# Changes to a nanobody against an antibiotic biosynthesis monooxygenase

The target is an antibiotic biosynthesis monooxygenase from the FCB group of bacteria, or possibly one domain of it.

Target sequence: MDQSVYWNLELHIKPEKKDTLQSLIDDMSASTKENEAGTLNYEWQVNEDMTECHIFERYTDSDALMVHLGNFQANFAERFFGILDIKRWQVYGNPNDQVKETLGSMGAQFLGRAGGFSR

Starting nanobody, numbered sequentially rather than by an antibody scheme: QVQLQESGGGLVQAGGSLRLSCAASGRTISNYPMGWFRQAPGKEREFVAAISANGGLTKYVDSVKGRFTISRDNSKNTVYLEMNSLKPEDTAVYYCGAYNPLLPFSSLGDDADYWGQGTQVTVSS

Structure prediction before any mutation:
């Protein structure tokens, strides 16, 4: 059974901080790639005027996600929230109760699978 | 639900040492930033120390710097507070707490999400 947890995190870029975003993206992506075998997708997208940022994130399971959160807290959370605000966070897949509590307290919403497939 | 249980408190003479432990059950705490807090009689609970999930960052209230050390052993699902050079004003109930890992380390203070039951530390002169 697929235990993955995934979302497309929608963020607003603080206008006065937009020139600092690319270095954060580069640092977070390099650290995640080096240290987190369980983070399967980590894909940052920005619009042309640099007002919105999306991150597609997919984790092998809830334990892999909690590893990412620990690294995020230890190394990046200060910089991240200094540049970005969460606009919308909807979580898919099969999160466990720990993930639901942790992300839910920060405003994430959880949607259950209703059908479909992935190849 | 994480459940936190403090131990290691007791009565000690001024200048002495104690080691507090905070054991977690129900969930692993290895990915949570953790804190120690204390509450003296008639006072509000105050922040004492915090440690990041990986142990790489620590911070302390000024009154305990150089005397107290927070540490963690994630393989034992446990956080510690080593208290040295204890003073009568360190007398309090000590609580451990777990913070949301989405919070920046610099913002960690009195707002833990989960709390233990507390352990009494009494320092006699």
């Amino acid at each position: 059974m697929d235990q993955s947890v995934y979302w497309n995190l929608e963020l607003h870029i603080k206008p006065e901080k937009k020139d600092t975003l690319q270095s954060l993206i580069d640092d977070m992506s390099a650290s995640t790639k080096e240290n987190e075998a369980g983070t399967l997708n980590y894909e940052w997208q920005v619009n042309e005027d640099m007002t919105e940022c999306h991150i597609f994130e997919r984790y092998t399971d809830s334990d892999a996600l909690m590893v990412h959160l620990g690294n995020f807290q230890a190394n990046f959370a200060e910089r991240f929230f200094g540049i970005l605000d969460i606009k919308r966070w909807q979580v898919y897949g099969n999160p466990n109760d720990q993930v639901k509590e942790t992300l839910g307290s920060m405003g994430a919403q959880f949607l259950g699978r209703a059908g479909g497939f992935s190849r | 639900q994480v459940q936190l249980q403090e131990s290691g408190g007791g009565l000690v003479q001024a200048g002495g040492s104690l080691r507090l432990s905070c054991a977690a059950s129900g969930r692993t705490i290895s990915n949570y930033p953790m804190g120690w807090f204390r509450q003296a009689p008639g006072k509000e609970r105050e922040f004492v120390a915090a440690i990041s999930a990986n142990g790489g960052l620590t911070k302390y209230v000024d009154s305990v710097k150089g005397r107290f050390t927070i540490s963690r052993d994630n393989s034992k699902n446990t956080v510690y507070l080593e208290m040295n050079s204890l003073k009568p004003e360190d007398t309090a109930v000590y609580y451990c707490g777990a913070y949301n890992p989405l919070l920046p380390f610099s913002s960690l203070g009195d707002d833990a999400d989960y709390w233990g039951q507390g352990t009494q530390v009494t320092v006699s002169s």

Every structure and outcome here comes from computational prediction, and none has been measured.

## Round 1: L to K at position 57

The nanobody's L57, in CDR2, only grazes target A74. With lysine in its place, predicted binding is much stronger, and this variant becomes the current lead. K57 is just as marginal a neighbor of A74, so the contacts do not explain the gain.

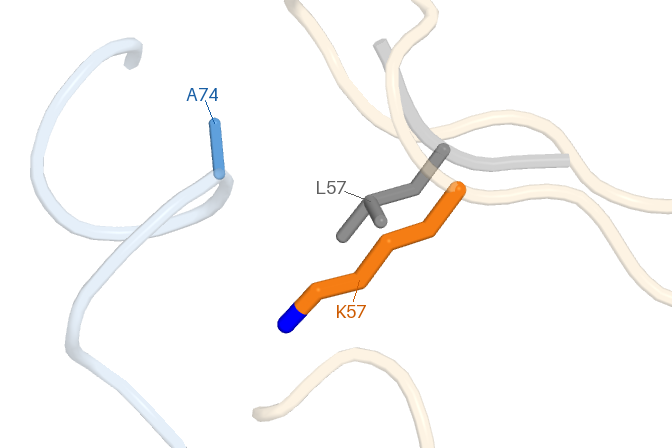
L to K at position 57 beside target A74, with the old side chain gray, the new one orange and the target's residues blue. In every panel, a dashed line is a polar contact in that particular model; a bond that most other predictions lack is treated as absent in the text.

## Round 2: L to D at position 102

Aspartate replaces L102 of CDR3, which nestles among target L69, F72, W89, L103 and M106. The variant is a far poorer predicted binder, and leucine stays. No reliable bound arrangement emerges, probably because burying a carboxylate among nonpolar side chains strips away its water without offering it a polar partner.

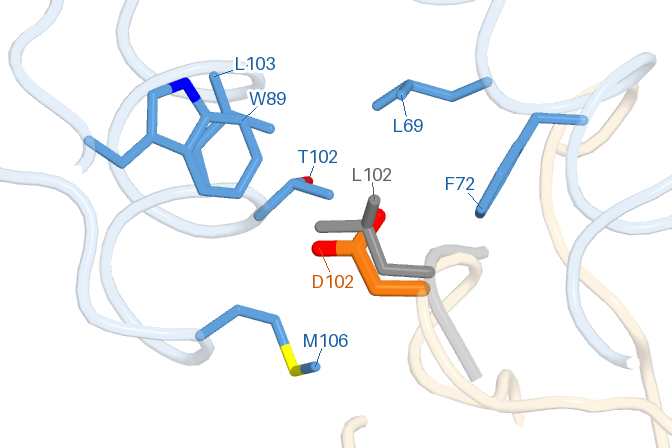
L to D at position 102, overlaid on the earlier design's pose, with target L69, F72, W89, L103 and M106.

## Round 3: Y to F at position 32

Y32 in CDR1 rests against target M66 and hydrogen bonds to Q98. Changing it to phenylalanine leaves predicted binding about the same, and the current lead keeps tyrosine. F32 lies against both target residues without the hydrogen bond, which suggests that the hydroxyl adds little.

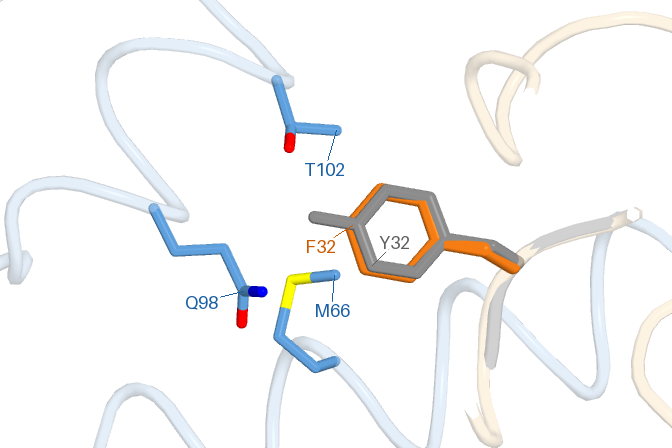
Y to F at position 32, with target M66, Q98 and T102.

## Round 4: N to S at position 31

Serine takes the place of N31, a CDR1 residue touching target M66 and G70. This design is expected to be a stronger binder and becomes the current lead. S31 gives up G70 but stays against M66 and adds a hydrogen bond to its backbone. The shorter side chain plausibly sets a polar group at a better distance from the target's main chain.

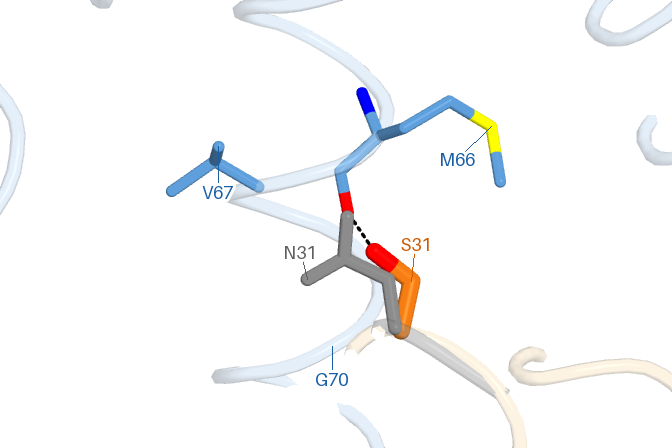
N to S at position 31, with target M66, V67 and G70.

## Round 5: S to A at position 52

S52 in CDR2, which scarcely reaches target Q73, is changed to alanine. Predicted binding is essentially unchanged, so serine remains. A52 makes the same faint contact, and the missing hydroxyl appears to have had little role at the interface.

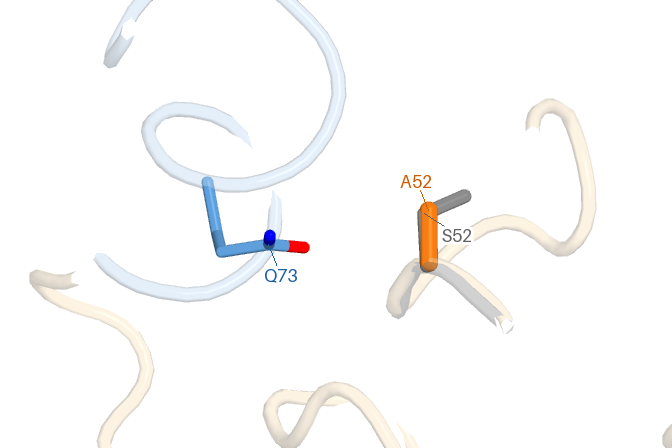
S to A at position 52, with target Q73.

## Round 6: R to E at position 27

In the current lead, R27 of CDR1 lies along target Q98 and forms a salt bridge with E101. Reversing its charge with glutamate gives a much poorer predicted binder, which is set aside. E27 still touches Q98 and even hydrogen bonds to it, but the salt bridge is gone. Replacing attraction to E101 with repulsion probably outweighs the new bond.

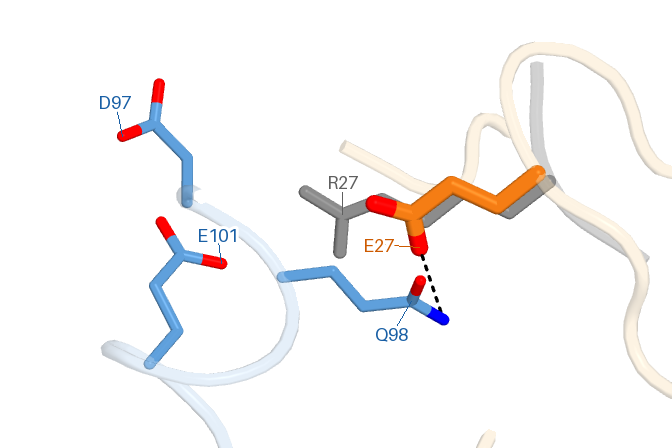
R to E at position 27, with target D97, Q98 and E101.

## Round 7: S to I at position 52

The nanobody's S52, at the fringe of target Q73, now becomes isoleucine. The variant is a comparable predicted binder and is not adopted. I52 presses against target Q73 and A74, and the backbone of binder F105 gains a hydrogen bond to target E78. However, binder P101 and P104 lose contact with target Q73 and F81, respectively, so gains and losses may cancel.

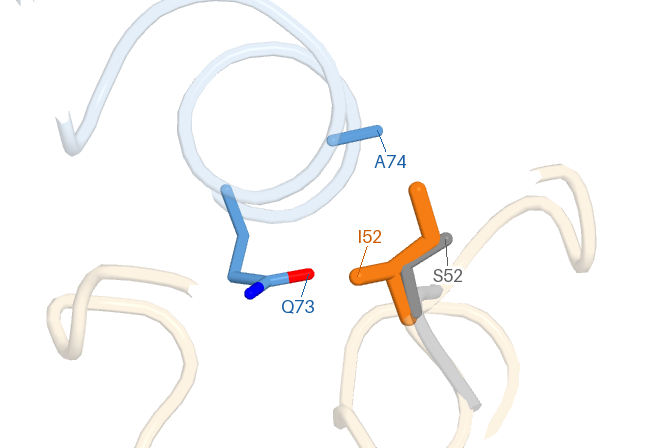
S to I at position 52, with target Q73 and A74.

## Round 8: N to V at position 54

Valine replaces N54, a CDR2 residue that sits against target A74. Predicted binding is weaker, and asparagine is retained. V54 meets target G70 instead, while target Q73 loses both its hydrogen bond with the backbone of binder A53 and its contact with binder P101. Valine branches close to the main chain and may nudge the loop out of position.

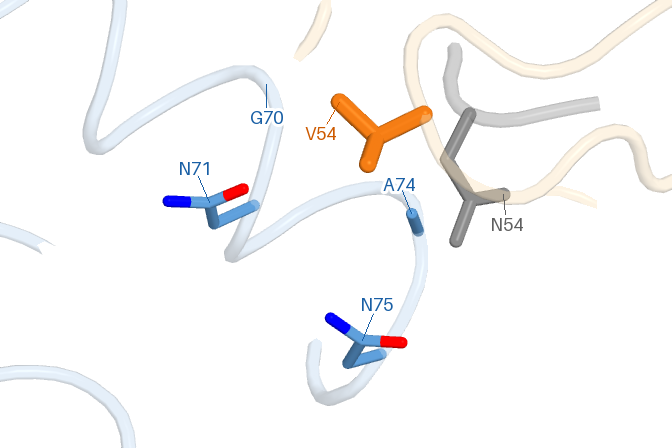
N to V at position 54, with target G70, N71, A74 and N75.

## Round 9: P to N at position 101

P101 in CDR3 fits against target L69, Q73 and T102. With asparagine here, the nanobody is expected to be a much weaker binder, so proline stays.

N101 hydrogen bonds to target Q73 through both backbone and side chain, and binder N100 and F105 also gain hydrogen bonds. Yet binder Y32 leaves target M66, binder N54 leaves target A74, and binder A53 loses its bond to Q73. Proline's rigid, nonpolar ring likely supports a fit across all three loops that extra hydrogen bonds cannot replace.

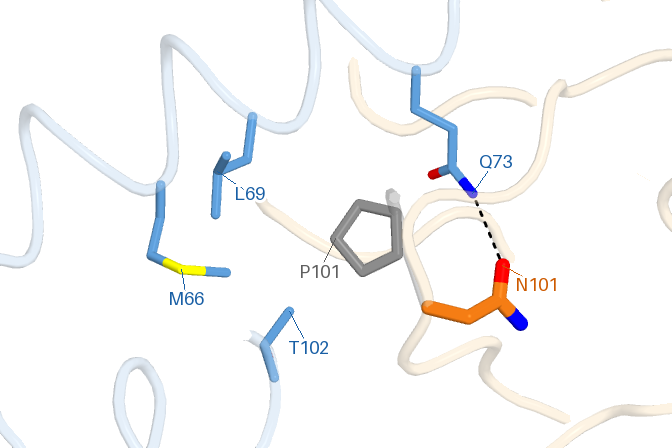
P to N at position 101, with target M66, L69, Q73 and T102.

## Round 10: Y to A at position 32

The nanobody's Y32, which contacts target M66 and hydrogen bonds to Q98, is trimmed to alanine. Predicted binding is far weaker, and the change is dropped. A32 has no lasting contact with the target, and binder A53, N100 and P101 also lose interactions. Since phenylalanine is tolerated, the ring seems to be what matters, perhaps also bracing the neighboring loops.

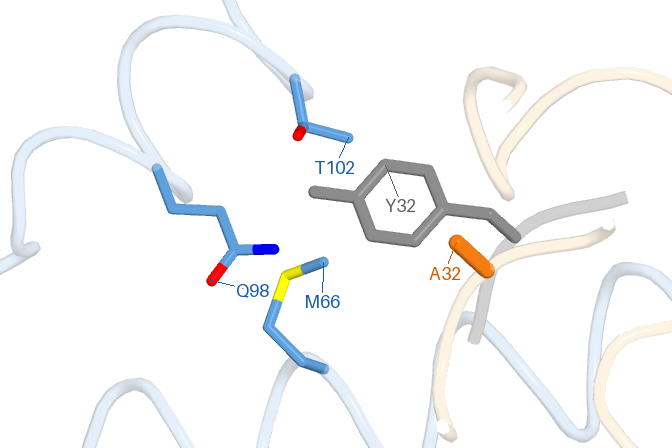
Y to A at position 32, with target M66, Q98 and T102.

## Round 11: N to M at position 54

Methionine replaces the nanobody's N54, which leans on target A74. The result is a similar predicted binder, and the current lead stands. M54 preserves the A74 contact that valine loses, suggesting that shape and reach count for more than polarity here.

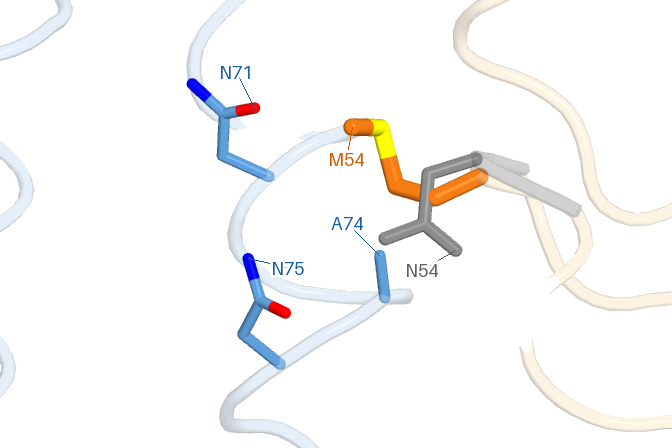
N to M at position 54, with target N71, A74 and N75.

## Round 12: F to L at position 105

F105 in CDR3 only brushes target Q73 and E78. Exchanging it for leucine yields a better predicted binder, and L105 joins K57 and S31 in the current lead. Leucine touches the same residues just as lightly, while binder P101 and P104 lose their respective contacts with target Q73 and F81. Nothing in these contacts accounts for the improvement.

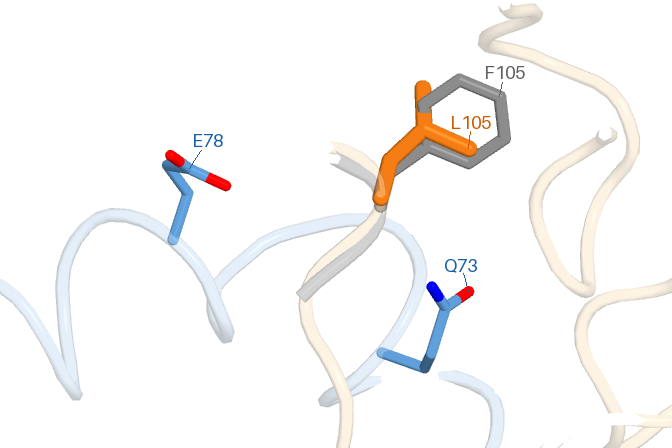
F to L at position 105, with target Q73 and E78.

## Round 13: S to G at position 52

Glycine removes the side chain of binder S52, which now skims target Q73 and A74. Predicted binding holds about level, and serine is kept. G52 retains only a glancing contact with Q73. With alanine and isoleucine also neutral, this position appears to care little about size.

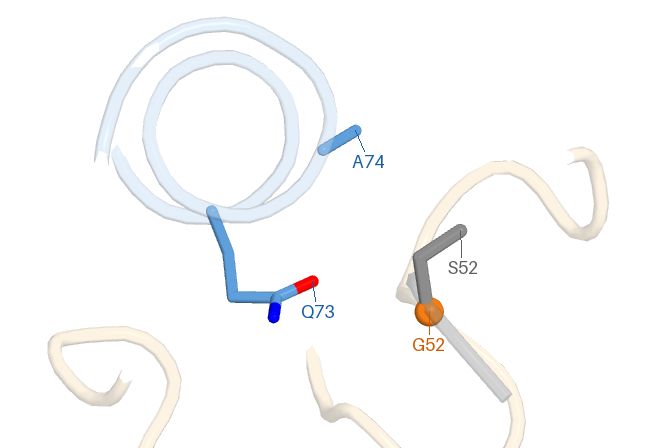
S to G at position 52, with target Q73 and A74.

## Round 14: N to Y at position 100

N100 in CDR3 hydrogen bonds to target S105 and the backbone of target T102, and touches M106. The tyrosine variant is expected to be a far weaker binder and is not carried forward.

Y100 lies against target E101, T102 and S105 but makes neither hydrogen bond. Binder L102 also trades target F72 and W89 for L69. The bulky ring probably both removes a polar anchor and unseats the nearby leucine.

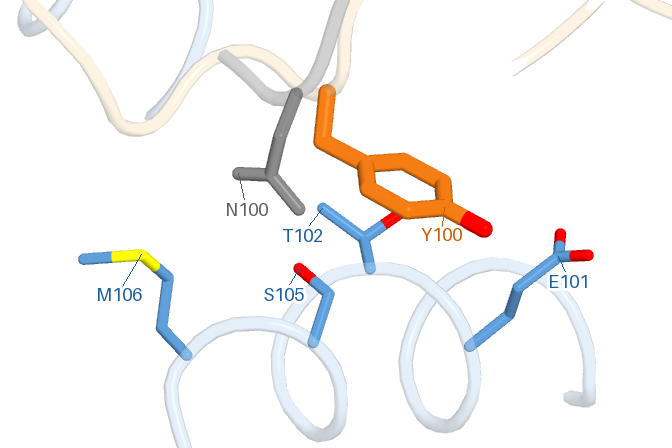
N to Y at position 100, with target E101, T102, S105 and M106.

## Round 15: R to N at position 27

Asparagine replaces binder R27, which touches target Q98 and pairs with E101. This makes a poorer predicted binder, so arginine remains. N27 keeps the Q98 contact but cannot form the salt bridge. A neutral residue costs less than glutamate does in round 6, consistent with a preference for positive charge near E101.

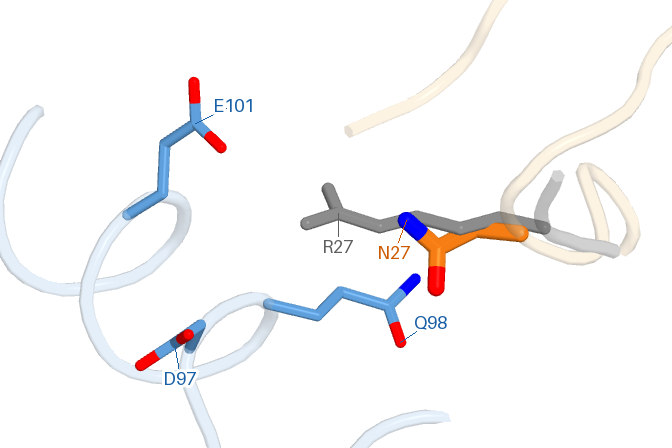
R to N at position 27, with target D97, Q98 and E101.

## Round 16: L to I at position 102

The nanobody's L102, now seated against target F72, W89 and M106, becomes its isomer isoleucine. Predicted binding is much weaker, and leucine is retained. I102 keeps W89 and M106 and reaches target F81 and L103, but loses F72. Hydrophobicity alone seems insufficient, as this pocket apparently also selects for where the side chain branches.

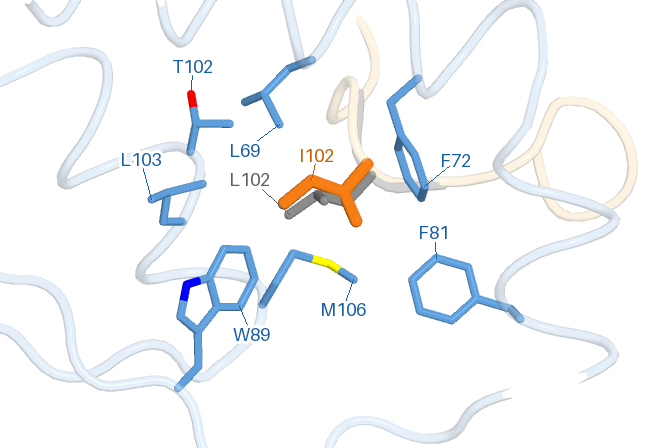
L to I at position 102, with target L69, F72, F81, W89, L103 and M106.

## Round 17: P to V at position 104

P104 in CDR3 rests on target A77 and E78. Substituting valine produces a far poorer predicted binder, leaving the current lead in place. V104 keeps both contacts and adds target F81, but binder S106 loses its hydrogen bond to E78. Proline may be needed to hold the loop in the shape that presents S106.

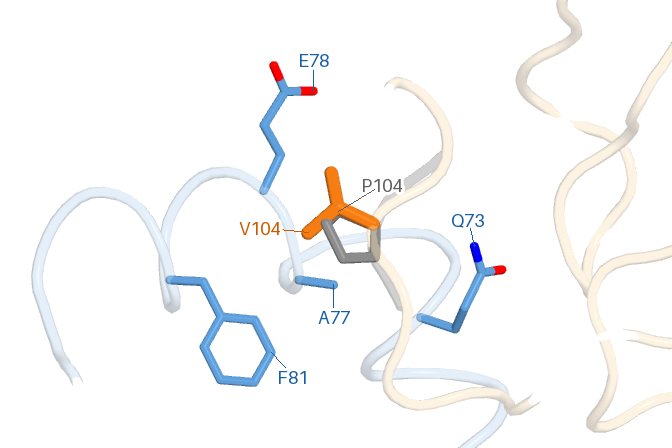
P to V at position 104, with target Q73, A77, E78 and F81.

## The resulting design

The best design overall carries three changes: N to S at position 31, L to K at position 57 and F to L at position 105. It is expected to be a much stronger binder than the starting nanobody, and its interface is predicted with confidence.

Final sequence: QVQLQESGGGLVQAGGSLRLSCAASGRTISSYPMGWFRQAPGKEREFVAAISANGGKTKYVDSVKGRFTISRDNSKNTVYLEMNSLKPEDTAVYYCGAYNPLLPLSSLGDDADYWGQGTQVTVSS

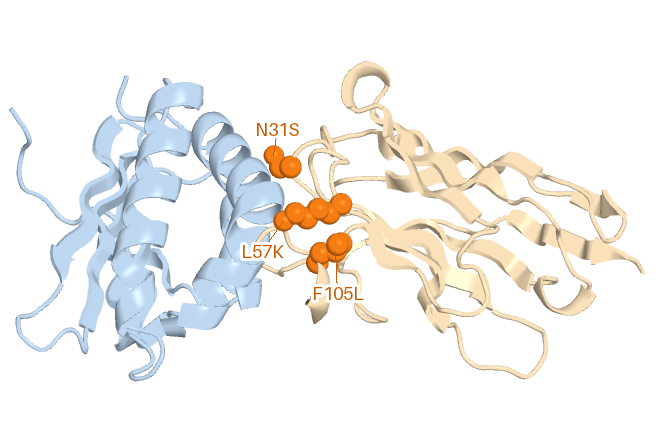
The final complex, with the target pale blue, the nanobody pale orange and the changed side chains S31, K57 and L105 as orange spheres.

## What this target wants from a binder

The predictions favor a precisely shaped CDR3. Leucine at position 102 fills the pocket of target F72, W89 and M106, prolines at 101 and 104 likely hold the loop's shape, and asparagine at 100 hydrogen bonds to target T102 and S105. Binder L103, S106 and Y114 add hydrogen bonds to target Q73, E78 and E101, respectively, though their importance is untested.

In CDR1, the predictions favor a positive residue at 27 facing target E101, a small hydrogen-bonding serine at 31, and an aromatic ring at 32 against target M66. At the rim, they prefer lysine at 57 and leucine at 105, for reasons the contacts leave open. Position 52 is permissive, and 54 accepts asparagine or methionine.

They disfavor aspartate or isoleucine at 102, a bulky ring at 100, valine at 54, and loss of either proline, the ring at 32 or the positive charge at 27. New contacts do not appear to repay a disturbance of this core.